# A nanobody against ribosome-binding factor A

One leucine on a strand of the target offers its backbone for hydrogen bonding, within reach of a helix bearing both charged and greasy side chains. This site belongs to ribosome-binding factor A from Sandaracinus amylolyticus, of which the sequence may represent a single domain. The binder was a 126-residue nanobody. Nothing here was measured: all structures and binding effects are computational predictions.

Target sequence: MRPNETDEVPAAAAFHPDARTKQRCAEYEVALAEALRLEMERDACLDEALLLEVAPHPDVTSVLVVVVAPASRHVLLRDALERARERMQQVIAARVAGAPPELTFAVMPPADVSS

Starting nanobody: QVQLVESGGGLVQAGGSLRLSCAASGRTSSISATGWFRQAPGKEREIVGAIMRALDFTYYADSVRGRVTISRDYAQNTVYLQMNSLKPEDTAVYYCAASPFSGLRLVVNEEYYDYWGQGTQVTVSS

Predicted starting complex, target first:
């Protein structure tokens, strides 16, 4: 399948993650999409959230979870994600070997994503 | 449980246009993304594009970018695939599919779609 447009955002040379790091973040991303789906059943605030990317921050022990949502929903969405953080880490632990990473949420408006 | 019904397929001349429809029924609130896929004879099924419930965010595969538009009618629970400037290589069975996942990396991969329509044939003649 073709890569999405966001994979083309340039990174500084110091932030060219190797293949193993990319694979681990992709595994986290899949686990987090499942966690988000489950959390939507618990909290309707998450219905308008789009999981865009999971990136090392700075490495696979602590990742940046990029979520897109309408600007009017950002405060509530950030609060909902923080309430769900530990449950989301448990979903990762069940699907990806090793200790789950620390999660930092970045909530972005759609204007920063569109290409 | 979700049911999807495609319509709008058929025979069209190269350079022409066609609009496919995907009507959803059942537990449609569980749908976070609707994708259009196609399978040409002898080839693997590939994504054409998708529309996310979140923000009506759309994704298009490179092979069709600029020639297709996906839109949604919320009142009728219907997603459309408008195809323009059709080429013989667009000949395929087109499927709509529904995913519960709101993640861009997932919705480009058919394995994350739980519900599929029956498929509708599009044939583009030279």
């Amino acid at each position: 399948m073709r890569p999405n447009e966001t994979d083309e955002v340039p990174a500084a040379a110091a932030f060219h993650p190797d293949a193993r790091t990319k694979q681990r973040c992709a595994e986290y991303e899949v686990a987090l999409a499942e966690a988000l789906r489950l959390e939507m059943e618990r909290d309707a605030c998450l219905d308008e959230a789009l999981l865009l990317e999971v990136a090392p921050h700075p490495d696979v022990t602590s990742v940046l979870v990029v979520v897109v949502a309408p600007a009017s929903r950002h405060v509530l969405l950030r609060d909902a994600l923080e309430r769900a953080r530990e449950r989301m880490q448990q979903v990762i632990a069940a699907r990806v070997a090793g200790a789950p990473p620390e999660l930092t949420f970045a909530v972005m408006p759609p204007a920063d994503v569109s290409s | 449980q979700v049911q999807l019904v495609e319509s709008g397929g058929g025979l069209v001349q190269a350079g022409g246009s066609l609009r496919l429809s995907c009507a959803a029924s059942g537990r449609t609130s569980s749908i976070s993304a609707t994708g259009w896929f196609r399978q040409a004879p002898g080839k693997e099924r590939e994504i054409v594009g998708a529309i996310m419930r979140a923000l009506d965010f759309t994704y298009y595969a490179d092979s069709v970018r600029g020639r297709v538009t996906i839109s949604r009618d919320y009142a009728q629970n219907t997603v459309y695939l408008q195809m323009n400037s059709l080429k013989p290589e667009d000949t395929a069975v087109y499927y709509c599919a529904a995913s519960p996942f709101s993640g861009l990396r997932l919705v480009v991969n058919e394995e994350y779609y739980d519900y599929w329509g029956q498929g509708t044939q599009v044939t583009v003649s030279s």

Residues are numbered sequentially along each chain, without an antibody numbering scheme. At the start, the binder's CDR2 loop lay against target Leu50 and the stretch from Val68 to Pro70. Its CDR3 loop formed backbone hydrogen bonds with target Leu51 and rested on the helix running from Glu29 to Arg37. Each round made one mutation in the best design so far and was judged against that design.

## CDR3 between helix and strand

The first round changed binder Arg105 to Tyr, and the predicted interaction with the target was greatly weakened. The arginine had packed against target Ala26 and Glu29, forming a salt bridge with the latter. Tyrosine cannot supply that charge, but the variant had no reliable docked position, so the cause remained uncertain. Arg105 stayed.

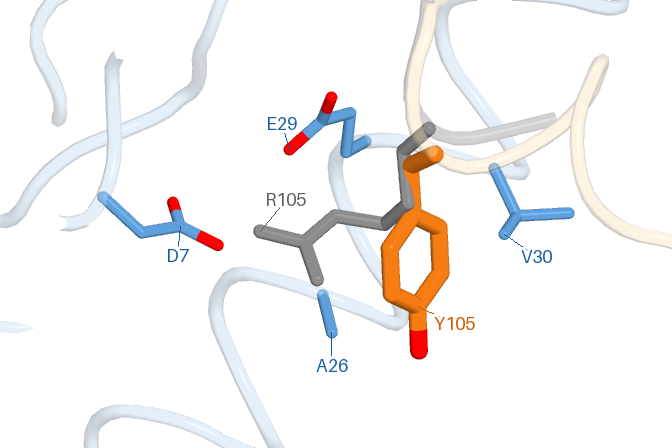
Arg105 to Tyr is overlaid on the earlier pose near target Ala26, Glu29 and Val30, with the old side chain gray, the new one orange and target residues blue. These views use one predicted model apiece and draw its polar contacts as dashes; the text follows the consensus of the predictions, so the two can differ.

With binder Gly103 changed to Tyr, the models indicated that contact with the target should strengthen. Glycine had only grazed target Leu50 and Leu51. Tyrosine packed against Glu29, Ala33, Leu51 and Leu52 and hydrogen-bonded to Glu29, suggesting that it filled unused space between helix and strand. Binder Leu104 lost its backbone bond to Leu51, and binder Phe57 left target Val113, but the mutation was carried forward.

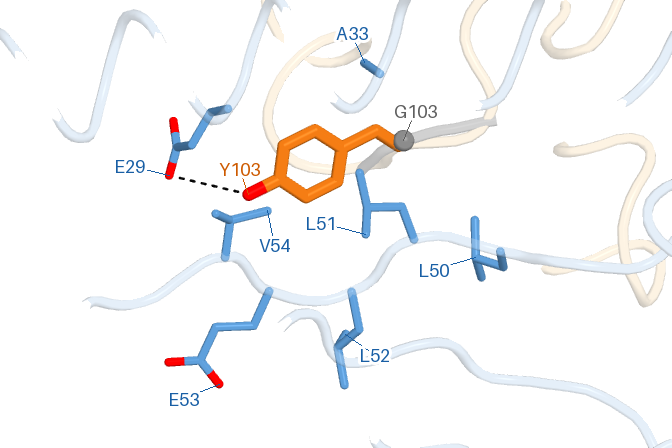
Gly103 to Tyr is shown with target Glu29, Ala33, Leu51 and Leu52.

Changing binder Leu104 to Trp made for a worse predicted binder. The leucine now only brushed target Leu50 and Leu51, and tryptophan found no lasting contact. Although binder Phe101 gained packing against target Arg37, the larger ring apparently had nothing to rest on. Leu104 was retained.

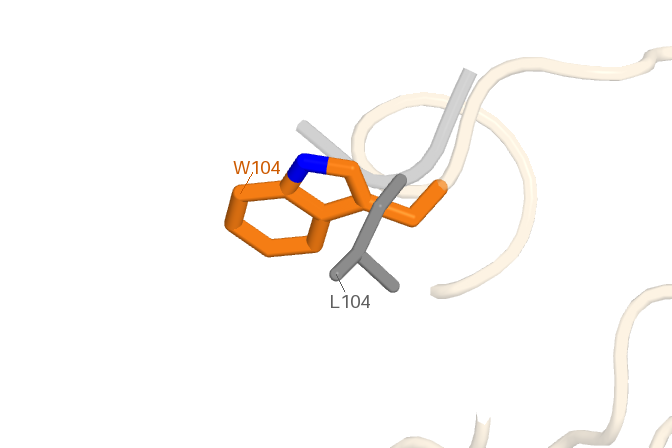
Leu104 to Trp is shown with no target residue close enough to be drawn.

## CDR2 along the strands and loops

The next round changed binder Leu55 to Val, and the modelled grip loosened. Leucine had touched target Val68, Pro70 and Pro110, whereas valine reached only the prolines. Binder Phe57 regained target Val113, but the shorter side chain probably covered this hydrophobic patch less well. Leucine stayed.

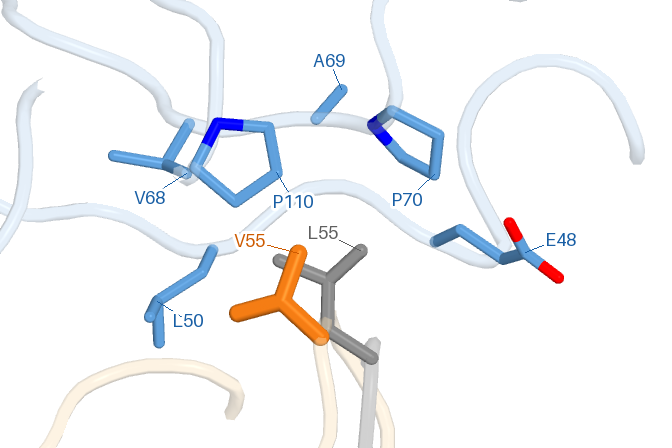
Leu55 to Val is shown with target Val68, Pro70 and Pro110.

In the variant with binder Ala54 changed to His, the computed interaction was weakened. Alanine had sat against target Glu48 and Leu50. Histidine packed on Asp47 and Glu48 and bonded to the Asp47 backbone, while binder Phe57 again reached target Val113. The new polar contact may have been a poor exchange for the snug fit against Leu50, and alanine was kept.

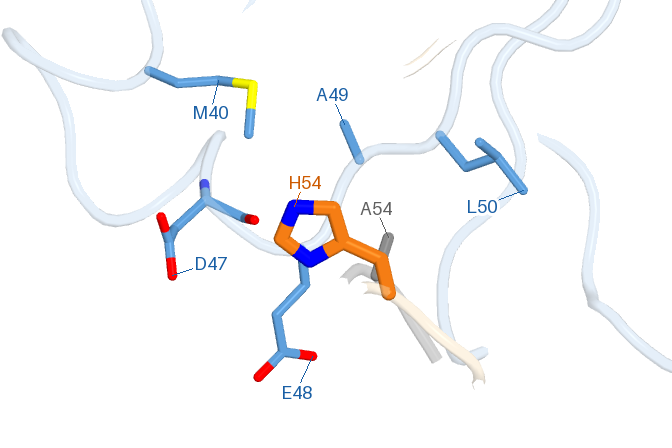
Ala54 to His is shown with target Asp47, Glu48 and Leu50.

## CDR3 around Glu29 and Val30

When binder Tyr103 was changed to Ile, contact was predicted to weaken sharply. Tyrosine had linked target Glu29 and Ala33 to Leu51 and Leu52, but the isoleucine variant could not be placed with confidence. A short, branched side chain plausibly could not span that gap, and it had no hydroxyl for Glu29. Tyrosine remained.

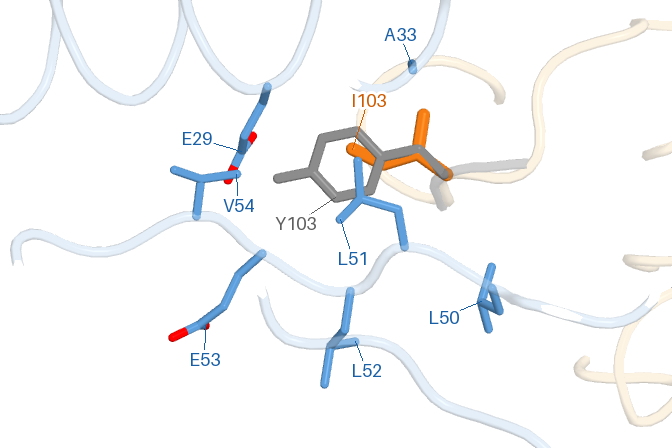
Tyr103 to Ile is shown with target Glu29, Ala33, Leu51 and Leu52.

Changing binder Tyr112 to Ile made for a much worse binder in the models. Tyrosine had only skimmed target Val30, and isoleucine made no consistent contact. Elsewhere, binder Tyr103 lost target Leu52, while binder Phe57 regained Val113, Leu104 recovered its backbone bond and Arg105 formed a salt bridge with target Glu53. These contacts do not explain so large a decline, though Tyr112 may help support the loop. It was left in place.

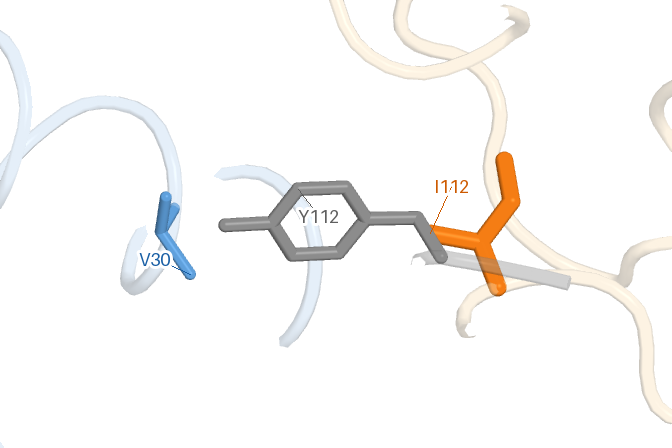
Tyr112 to Ile is shown beside target Val30.

The binder was next altered from Arg105 to Pro, and its predicted grip tightened. The salt bridge to target Glu29 disappeared, and proline made no stable contact of its own. Binder Arg53 gained a salt bridge with target Asp47, binder Leu55 reached Ala69, and binder Phe101 reached Arg37. Meanwhile binder Phe57 lost target Leu50 and Tyr103 lost Leu52.

Proline restricts the backbone, so it may have favored a useful loop shape. Since the salt bridge proved dispensable, lost charge alone seems unlikely to explain the earlier tyrosine result. The design with Tyr103 and Pro105 became the best design so far.

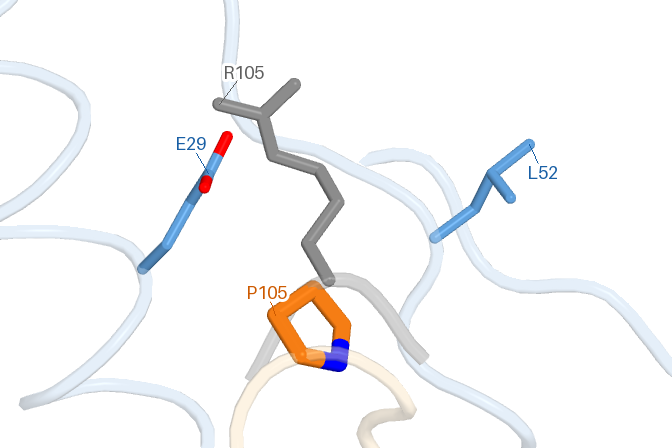
Arg105 to Pro is shown with target Glu29 and Leu52.

In the variant with binder Tyr103 changed to Phe, the predicted interaction was weakened. The ring still packed against target Glu29, Ala33 and Leu51, but the hydrogen bond to Glu29 was gone. Because these residues differ only by a hydroxyl, the comparison suggested that this bond mattered. Tyrosine was kept.

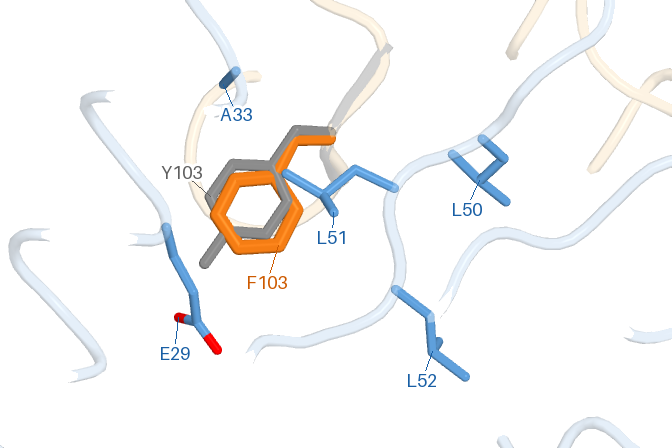
Tyr103 to Phe is shown with target Glu29, Ala33 and Leu51.

## CDR3 across the width of the site

Binder Leu104 to Trp was tried again, now beside Pro105, and contact was expected to weaken greatly. Leucine had no persistent target contact in this design, yet tryptophan left the complex without a dependable pose. Contacts cannot account for that, although the bulky ring may have disturbed the loop. Leu104 stayed.

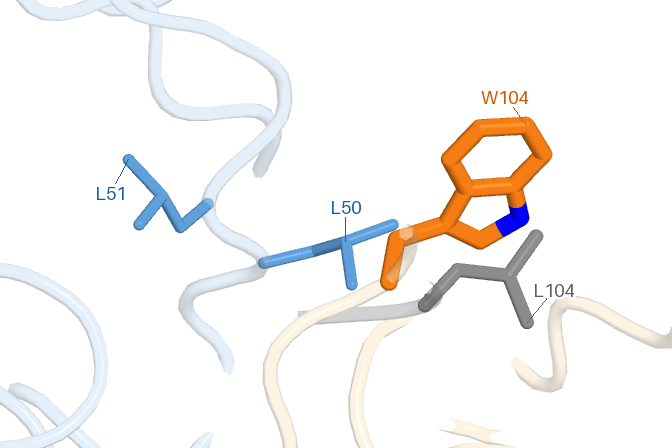
Leu104 to Trp is overlaid on the earlier pose near target Leu50 and Leu51.

Changing binder Leu106 to His made for a far worse predicted binder. Both side chains lightly touched target Val30 and Ala33, and binder Leu55 lost its hold on target Val68. A polar ring may suit this greasy spot poorly, but the contacts changed too little to explain the size of the effect. Leucine was retained.

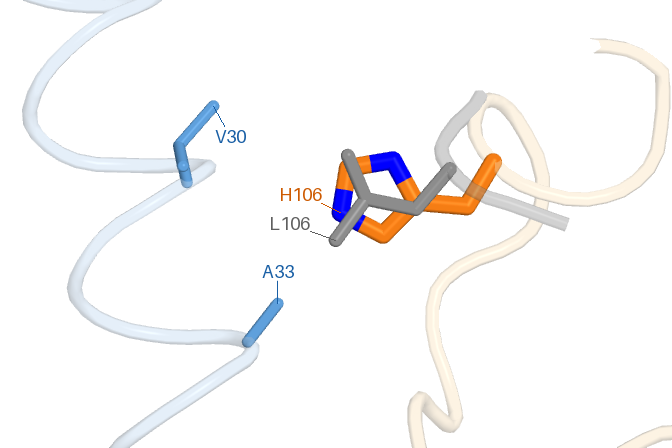
Leu106 to His is shown with target Val30 and Ala33.

Another round changed binder Ser102 to Arg, and the computed grip loosened greatly. Serine had hydrogen-bonded to the backbone of target Ala49. Arginine gave that up, packed against Leu36, Met40 and Asp47, and bonded to the backbones of Leu46 and Asp47. The main-chain bond to Leu51 survived. Added contacts need not help: crowding a long, charged side chain against hydrophobic residues may have cost more than it returned. Serine remained.

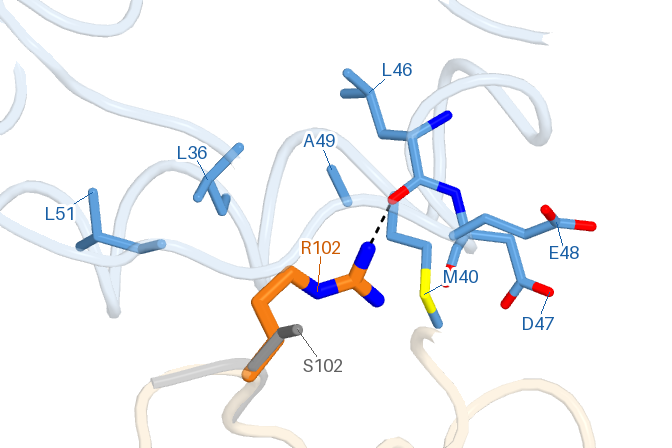
Ser102 to Arg is shown with target Leu36, Met40, Asp47, Ala49 and Leu51.

In the variant returning binder Tyr103 to Gly, the modelled interaction was much weakened. The bond to target Glu29 and the ring's packing gave way to faint contact with Leu50 and Leu51. The binder shifted, and its Arg53 lost target Asp47. Binder Phe57 regained Leu50, Leu104 recovered its backbone bond and Pro105 touched Glu29, apparently without compensating. Proline's benefit thus seemed to depend on the tyrosine, which was kept.

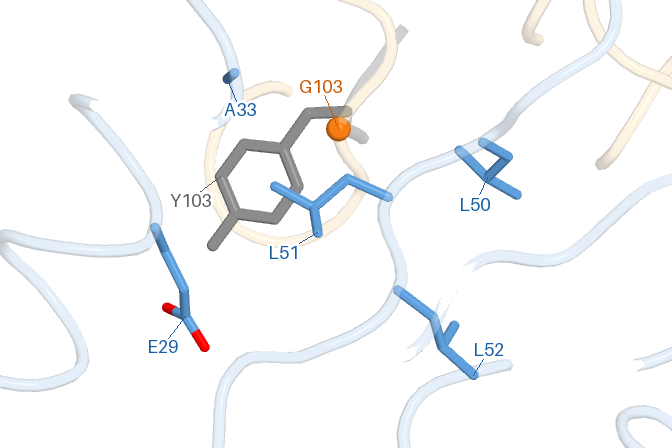
Tyr103 to Gly is shown with target Glu29, Ala33, Leu50 and Leu51.

With binder Tyr103 changed to Leu, the models indicated that contact should weaken severely. Where tyrosine had bonded to target Glu29 and lain against Ala33 and Leu51, leucine yielded no credible docking. Together with isoleucine and phenylalanine, this suggested that hydrophobic bulk could not replace a flat ring with a polar tip. Tyrosine stayed.

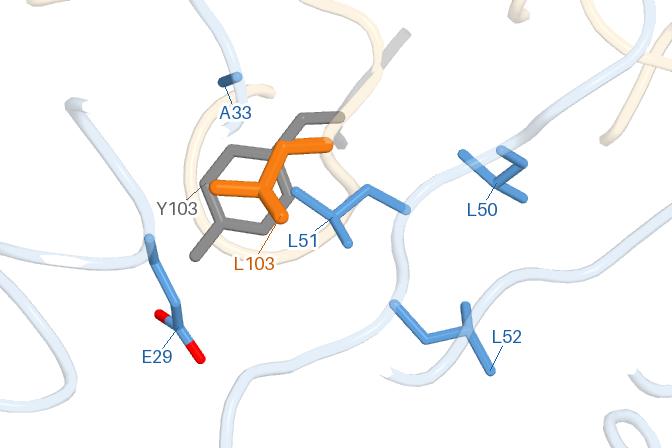
Tyr103 to Leu is shown with target Glu29, Ala33 and Leu51.

Changing binder Phe101 to Lys made for a much worse predicted binder. Phenylalanine had rested on target Ala33, Glu34 and Arg37, while the lysine variant had no trustworthy pose. Lysine could in principle pair with Glu34, but it probably sacrificed broad packing and brought a positive charge near Arg37. Phenylalanine was retained.

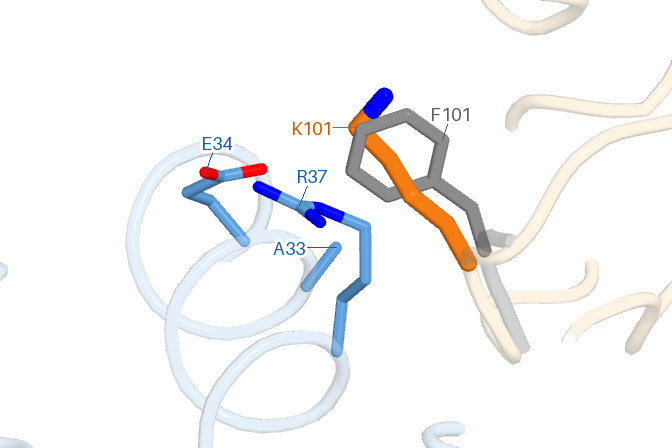
Phe101 to Lys is shown with target Ala33, Glu34 and Arg37.

## The whole interface

The best design overall carried Gly103 to Tyr and Arg105 to Pro, and was predicted to bind far better than the start. Its confidently modelled interface also included salt bridges from binder Arg27 to target Glu41 and from binder Arg53 to target Asp47.

Final nanobody: QVQLVESGGGLVQAGGSLRLSCAASGRTSSISATGWFRQAPGKEREIVGAIMRALDFTYYADSVRGRVTISRDYAQNTVYLQMNSLKPEDTAVYYCAASPFSYLPLVVNEEYYDYWGQGTQVTVSS

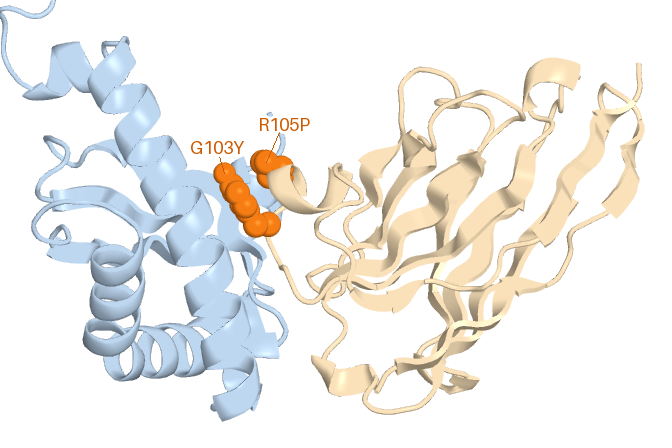
The final complex is shown with the target pale blue, the binder pale orange and the side chains that differ from the start as orange spheres.

The predictions favor an interface centered on binder positions 101 to 103. Phe101 supplies an aromatic face for the target helix, and small, polar Ser102 bonds to the backbone of target Ala49 and Leu51. Tyr103 spans helix and strand while offering its hydroxyl to target Glu29. In CDR2, the models favor small Ala54 against target Leu50 and the reach of Leu55 across Val68, Pro70 and Pro110.

They also favor Pro105 alongside Tyr103, and keeping Leu104, Leu106 and Tyr112 despite how little these touch the target. They argue against long, positively charged side chains at binder positions 101 and 102, histidine at 54 or 106, tryptophan at 104, and giving up either the ring or the hydroxyl at 103.